Editing a nanobody against a Deinococcus excisionase family protein

The target is an excisionase family DNA binding protein from Deinococcus yavapaiensis KR-236, possibly a single domain of it. The site is mostly helical, with contributions from a strand and loops.

Target sequence: MSDGVPNVLSLSVTADVLGVSYETLRGQADRGHVACVQFTPRGKRWVRREEVERLARMLHVIPDFSHAL

Starting nanobody: QVQLQESGGGLVQAGGSLRLSCAASERLDSFDFSGWFRQGPGKEREFAAAISWSGRRTYYADSVKGRFTISRDNDKNTVYLQMNSLKPDDTAVYYCAAAVEEPGGGPDREKDYDYWGQGTQVTVSS

Predicted complex (target, then binder):
Amino acid sequence: MSDGVPNVLSLSVTADVLGVSYETLRGQADRGHVACVQFTPRGKRWVRREEVERLARMLHVIPDFSHAL
Amino acid sequence: QVQLQESGGGLVQAGGSLRLSCAASERLDSFDFSGWFRQGPGKEREFAAAISWSGRRTYYADSVKGRFTISRDNDKNTVYLQMNSLKPDDTAVYYCAAAVEEPGGGPDREKDYDYWGQGTQVTVSS
């Protein structure tokens, strides 16, 4: 059953969903520790929902996907 | 190419209010971060306010805190700057800026914004 949450979230939205500092998340992504997708060469980085859920488990937080709506 | 267009500037008496608008030629929700900068006479351009995609994170320069409110309406593809209790020192050209990805080093680094409007003049008379 779909909950209306997109399959990919920007880094900005991912930080809100995980309840973490955007600076920390962006730094981790810059260092290659967050699996990201870019659909265009200069486009924003996107995080797949399953990666957001993996990060949530690693951080021991409950993700709030209402921030992605 | 993305175009940003400011509007709502003008002449206002001290203590008055103005609302600036910034319309984007592409959907605003393709930009994770939007901001306003301003340049007063004889001054360098300075940060005024910024807002994240969700609106949950807003940022203000100390000089405007409590008087200015930034907001965004993704359905109208527009970012707003509500300016209350205006002072003569608020006289400046106000520039809208947008970044595809939210900056990591804080909201006030002009180099982290990808697109800029041409500016709208705000003049506050005493």

Every structure and binding outcome here is computed, and none comes from an assay. Residues are numbered sequentially along each chain, not by an antibody scheme.

Initially, the binder's CDR1 loop meets target Ser10, Ser12 and Lys44. CDR2 meets target Ser12, Val13, Asp16 and His67, while CDR3 meets target Ser12, Tyr22, Arg26, Lys44 and Arg45. Each step edits the parent, meaning the best design so far.

The first edit is Trp53Thr in CDR2, where the tryptophan rests against target Val13. Built from the parent, the variant is predicted to be the weaker binder and is set aside. It has no reliably modelled pose, but threonine is plausibly too small to cover this hydrophobic spot.

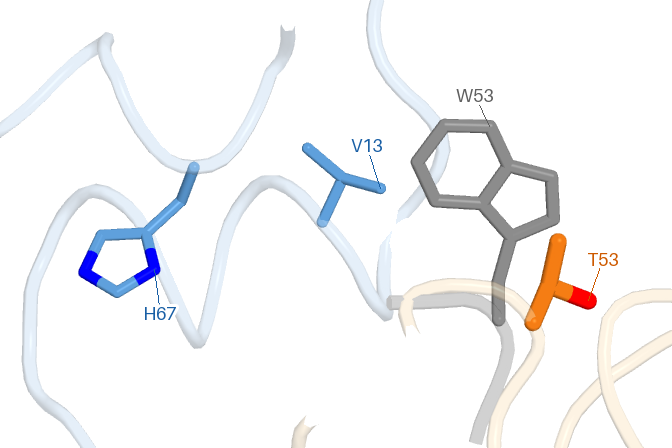
Trp53Thr beside target Val13 and His67, with the old side chain gray, the new one orange and target residues blue. Dashes in these pictures mark polar contacts in a single prediction; only those that persist from model to model count as bonds in the text.

Leu28Ser changes a CDR1 residue with no lasting target contact. Swapping it in strengthens predicted binding, and the variant becomes the parent. Serine makes no lasting contact either, so the contacts do not explain the gain.

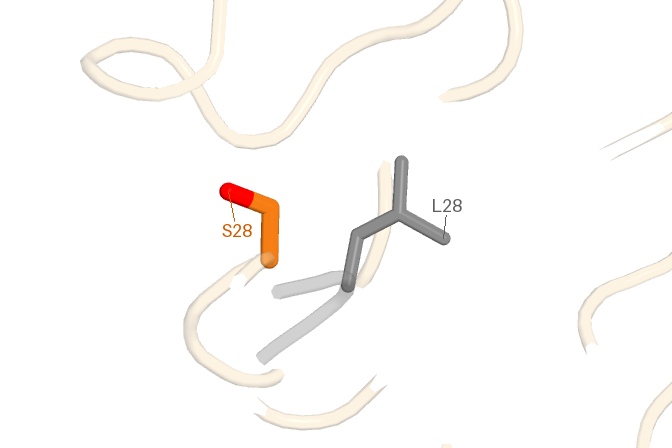
Leu28Ser, with no target residue near enough to draw.

Consider Ser30Lys, at a CDR1 serine that grazes target Lys44. Predicted affinity is lowered, and the parent stays. The new lysine also only grazes Lys44, while binder Glu101 gains packing against that residue and binder Glu102 loses packing against target Ser12. Repulsion between the two lysines is a possible cause.

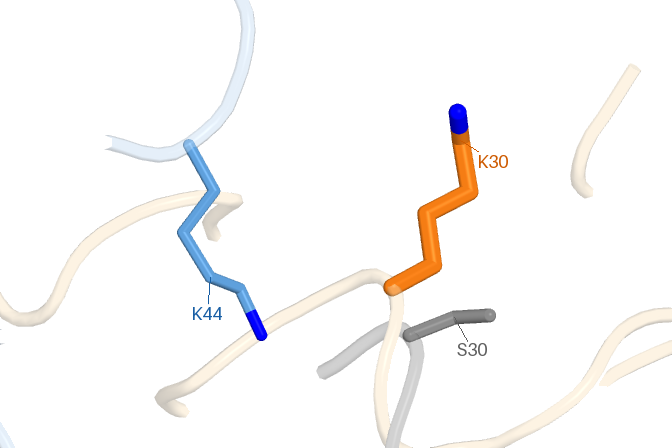
Ser30Lys beside target Lys44.

The next step pairs Asp29Ala in CDR1 with Gly104Tyr in CDR3. The aspartate brushes target Lys44 and Trp46, and the glycine brushes target Tyr22 and Arg26. Together the edits yield a looser predicted binder, and neither is kept. Ala29 has no steady contact, and Tyr104 lies against target Glu23 and Arg26. Packing against target Lys44 passes from binder Asp32 to Glu101, which loses its salt bridge to target Arg26. Either edit could be responsible.

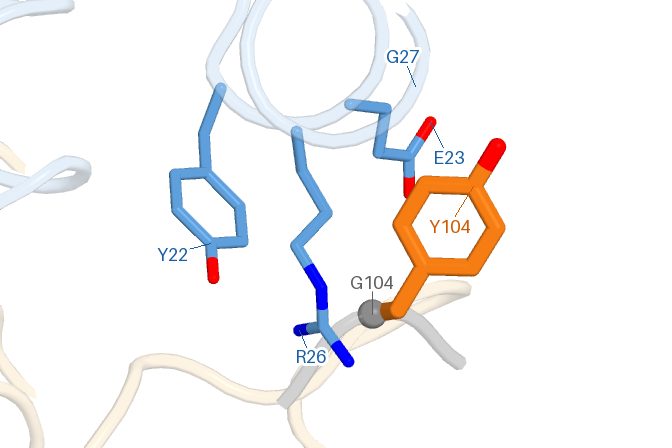
Gly104Tyr with target Tyr22, Glu23, Arg26 and Gly27.

Arg56Val replaces a CDR2 arginine that lies against target Asp16 and His67 and hydrogen bonds to the histidine. This variant is modelled as the stronger binder and becomes the parent. Valine touches both residues without the hydrogen bond, suggesting that a compact side chain suffices and costs less to immobilize than a flexible arginine.

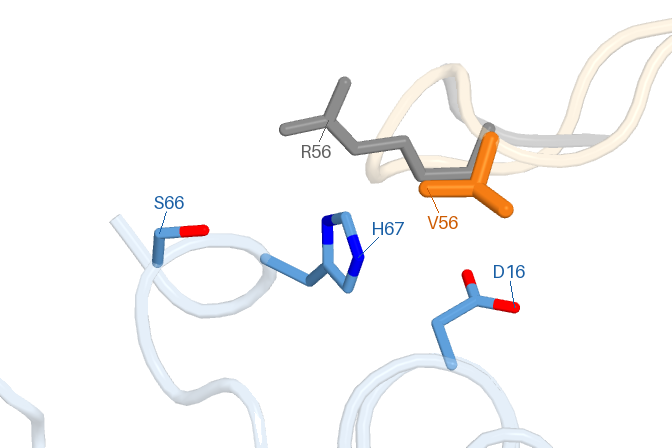
Arg56Val with target Asp16, Ser66 and His67.

Phe33Leu in CDR1 and Glu110Pro in CDR3 alter two residues that make no consistent target contact. Swapping them in leaves a stronger predicted binder, and both are carried forward. Neither new residue engages the target, but binder Arg57 gains a hydrogen bond to the target Ser12 backbone, and the backbone of binder Gly105 gains one to target Glu23. The loops may settle differently, though neither edit can be credited alone.

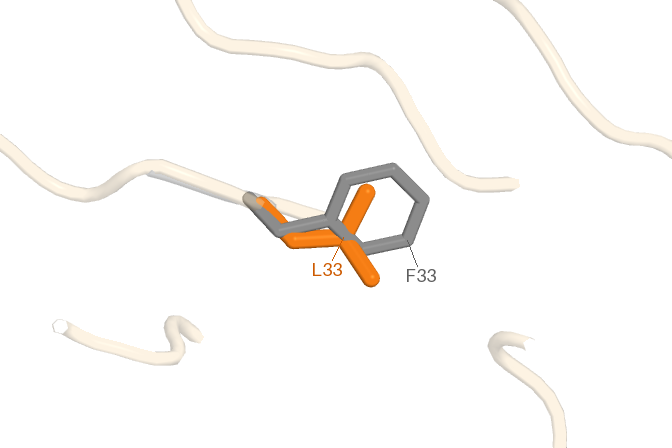
Phe33Leu, with no target residue within drawing distance.

Consider Gly104Leu, where the glycine now skims target Glu23 and Arg26. Computed affinity falls relative to the parent, so glycine stays. Leucine presses against both residues, but the salt bridge from binder Glu101 to target Arg26 disappears, as do hydrogen bonds from binder Ser52 to target Asp16 and binder Arg57 to the target Ser12 backbone. The added packing seems a poor exchange for these polar contacts.

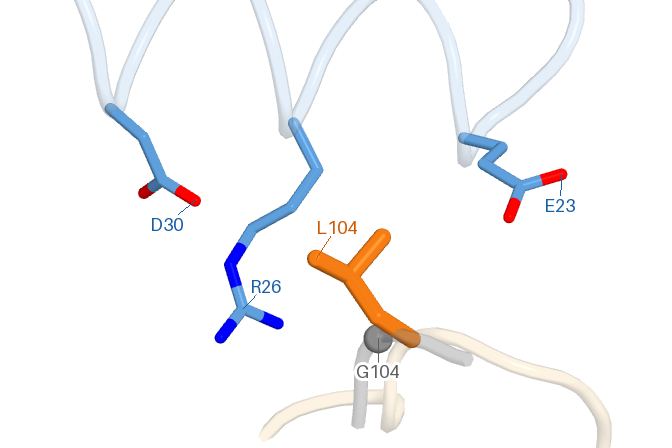
Gly104Leu with target Glu23, Arg26 and Asp30.

Val100Leu lengthens a CDR3 residue that leans on target Lys44 and forms a backbone hydrogen bond to it. The edit yields a binder predicted to be about equivalent, and the parent is retained. The backbone bond, which needs no particular side chain, survives. The packing and binder Ser52's bond to target Asp16 are lost, apparently at little cost.

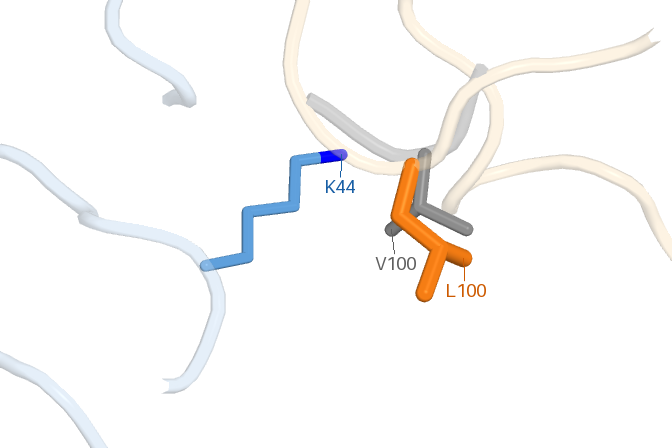
Val100Leu beside target Lys44.

Arg57Lys edits a CDR2 arginine that forms a salt bridge with target Asp16 and hydrogen bonds to both the side chain and backbone of target Ser12. The variant is predicted to be by far the weaker binder and is dropped. Lysine keeps only the salt bridge. Binder Glu101 and Glu102 also lose their bonds to target Arg26, and binder Ser52 its bond to Asp16. Charge alone appears insufficient, probably because arginine's broad guanidinium group can reach several partners at once.

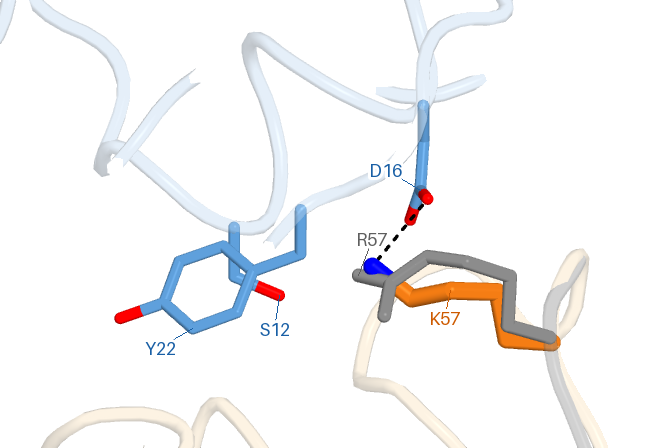
Arg57Lys with target Ser12, Asp16 and Tyr22.

Gly104Tyr now comes alone, at the glycine that lightly touches target Glu23 and Arg26. Swapping it in weakens predicted binding, and the parent stands. The ring lies against both residues, and the same three polar contacts vanish as with leucine, suggesting that bulk disturbs the surrounding interface.

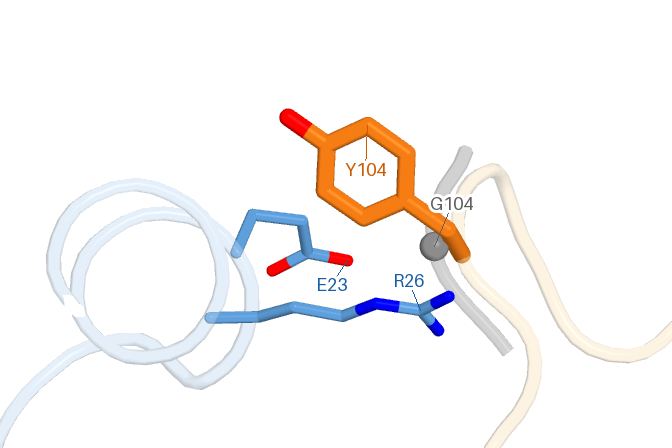
Gly104Tyr with target Glu23 and Arg26.

Consider Arg57Leu, at the arginine linking target Ser12 and Asp16. Predicted affinity is sharply lowered, so arginine stays. The variant cannot be placed on the target with confidence, but a leucine side chain can supply neither the hydrogen bonds nor the salt bridge, which probably explains the drop.

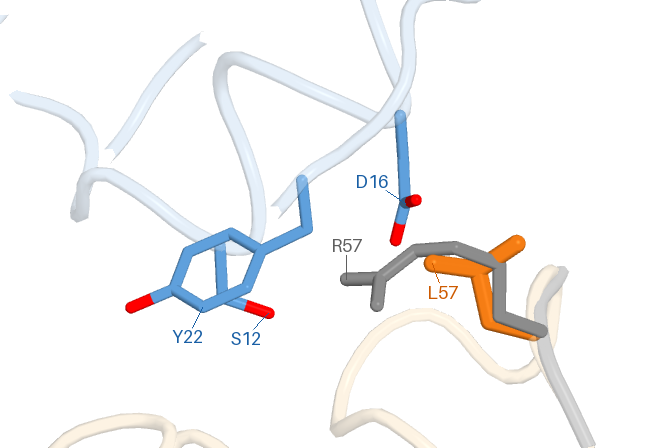
Arg57Leu laid onto the parent's pose, with target Ser12, Asp16 and Tyr22.

Gly104Thr and Gly105Asp change neighboring CDR3 glycines. The first skims target Glu23 and Arg26, and the second bonds to Glu23 through its backbone. The pair yields a looser predicted binder and is discarded. Thr104 gains packing and a backbone hydrogen bond with Arg26, while Asp105 has no steady contact. Binder Glu101 loses its links to target Arg26 and the Arg45 backbone, and binder Ser52 its bond to target Asp16. Crowding or repulsion from Glu23 could contribute, but the two edits cannot be separated.

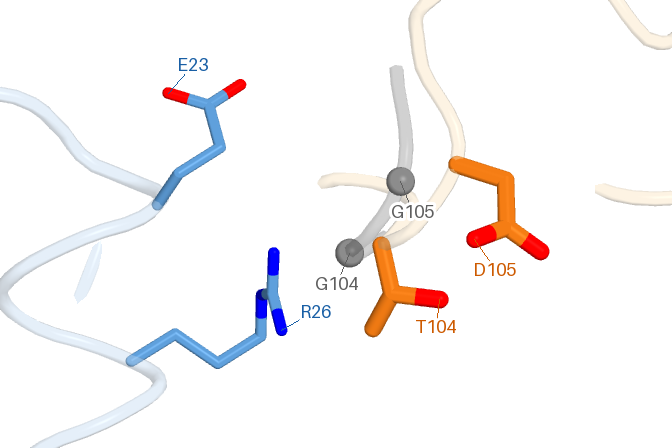
Gly104Thr and Gly105Asp with target Glu23 and Arg26.

Gly104Gln puts a flexible polar side chain where glycine grazes target Glu23 and Arg26. This variant is computed to be the weaker binder and is not kept. Glutamine rests on Arg26, while binder Glu101 loses its salt bridge there and its hydrogen bond to the target Arg45 backbone. A polar side chain, too, seems to get in Glu101's way.

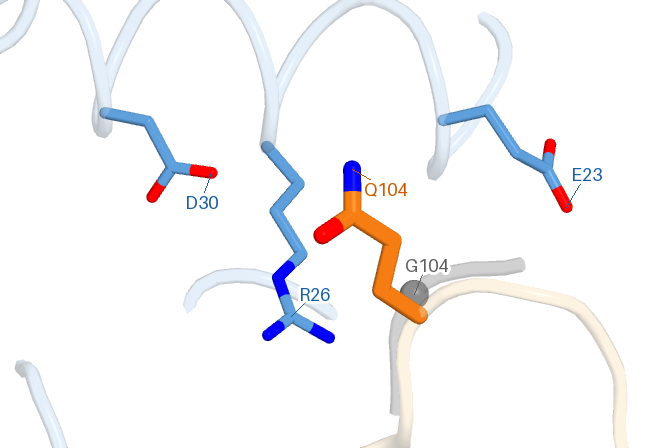
Gly104Gln with target Glu23, Arg26 and Asp30.

Asp32Glu in CDR1 comes with Ser54Tyr in CDR2. The aspartate hydrogen bonds to target Ser10, touches Ser12 and forms a salt bridge with Lys44. The binder's serine sits against target Asp16 and His67, hydrogen bonding to the former. Swapping in both leaves a far weaker predicted binder, and the parent stays. No dependable pose emerges. Either larger side chain might overfill a close fit.

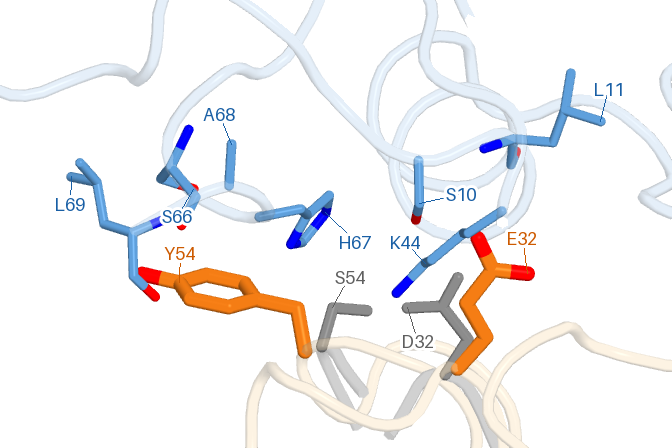
Asp32Glu and Ser54Tyr laid onto the parent's pose, with target residues including Ser10, Lys44 and His67.

Consider Gly104Phe, at the glycine just touching target Glu23 and Arg26. Modelled affinity is lowered, and the edit is dropped. The ring contacts both residues, but binder Glu101 loses its salt bridge to Arg26 and binder Ser52 its bond to target Asp16. The resemblance to tyrosine points to bulk more than to the hydroxyl.

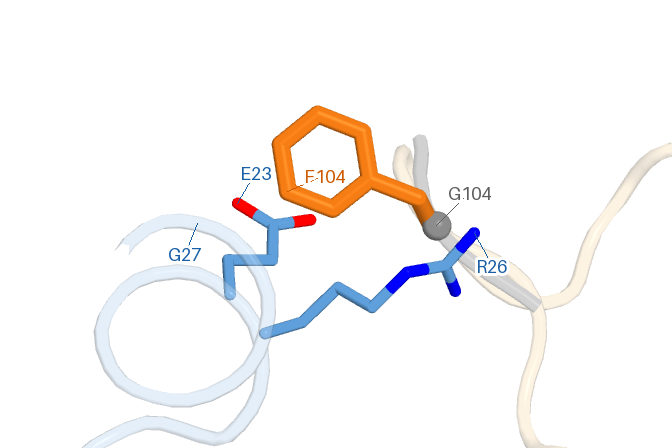
Gly104Phe with target Glu23, Arg26 and Gly27.

Ser30Thr and Ser54Thr each add a methyl group. Binder Ser30 now makes a backbone hydrogen bond to target Lys44, and binder Ser54 contacts target Asp16 and His67. The edits yield a binder predicted to roughly match the parent, which is retained. Thr30 only brushes Lys44, while Thr54 keeps the serine's contacts and adds target Val13. Binder Trp53 loses contact with Val13, and binder Ser52 its bond to Asp16, so gains and losses may cancel.

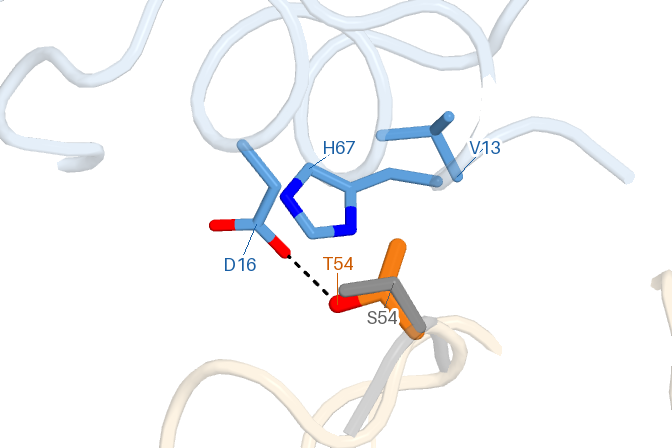
Ser54Thr with target Val13, Asp16 and His67.

The best design overall carries Leu28Ser, Phe33Leu, Arg56Val and Glu110Pro. It is predicted to bind far better than the start, with a confidently modelled interface.

Final nanobody: QVQLQESGGGLVQAGGSLRLSCAASERSDSFDLSGWFRQGPGKEREFAAAISWSGVRTYYADSVKGRFTISRDNDKNTVYLQMNSLKPDDTAVYYCAAAVEEPGGGPDRPKDYDYWGQGTQVTVSS

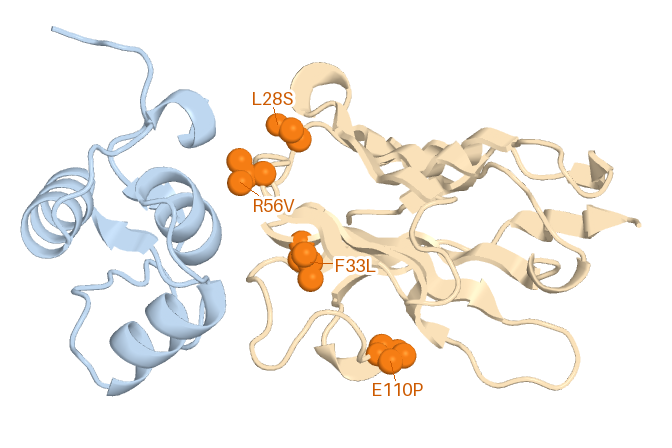
The final complex, with the target pale blue, the binder pale orange and side chains that differ from the start as orange spheres.

Against this target, the predictions favor a polar network with hydrophobic packing beside it. In CDR2 they favor arginine at 57, joining target Ser12 and Asp16, where even lysine is a poor substitute. They prefer tryptophan to threonine at 53, covering target Val13, Ala68 and Leu69, and valine to arginine at 56. Binder Asp32 and a small hydroxyl side chain at 54 appear worth keeping, although both are edited only in pairs.

In CDR3, the favored models keep binder Glu101 paired with target Arg26 and Arg45, and binder Glu102 against target Ser12 and Tyr22, though neither glutamate is tested directly. Binder position 100 accepts valine or leucine. Side chains at 104 are best avoided, since every variant replacing that glycine loses the Glu101 bridge to Arg26 and is predicted to bind more weakly. Lysine at binder position 30, beside target Lys44, is also disfavored. Finally, the predicted gains from Leu28Ser and the Phe33Leu and Glu110Pro pair suggest that loop residues can matter without directly engaging the target.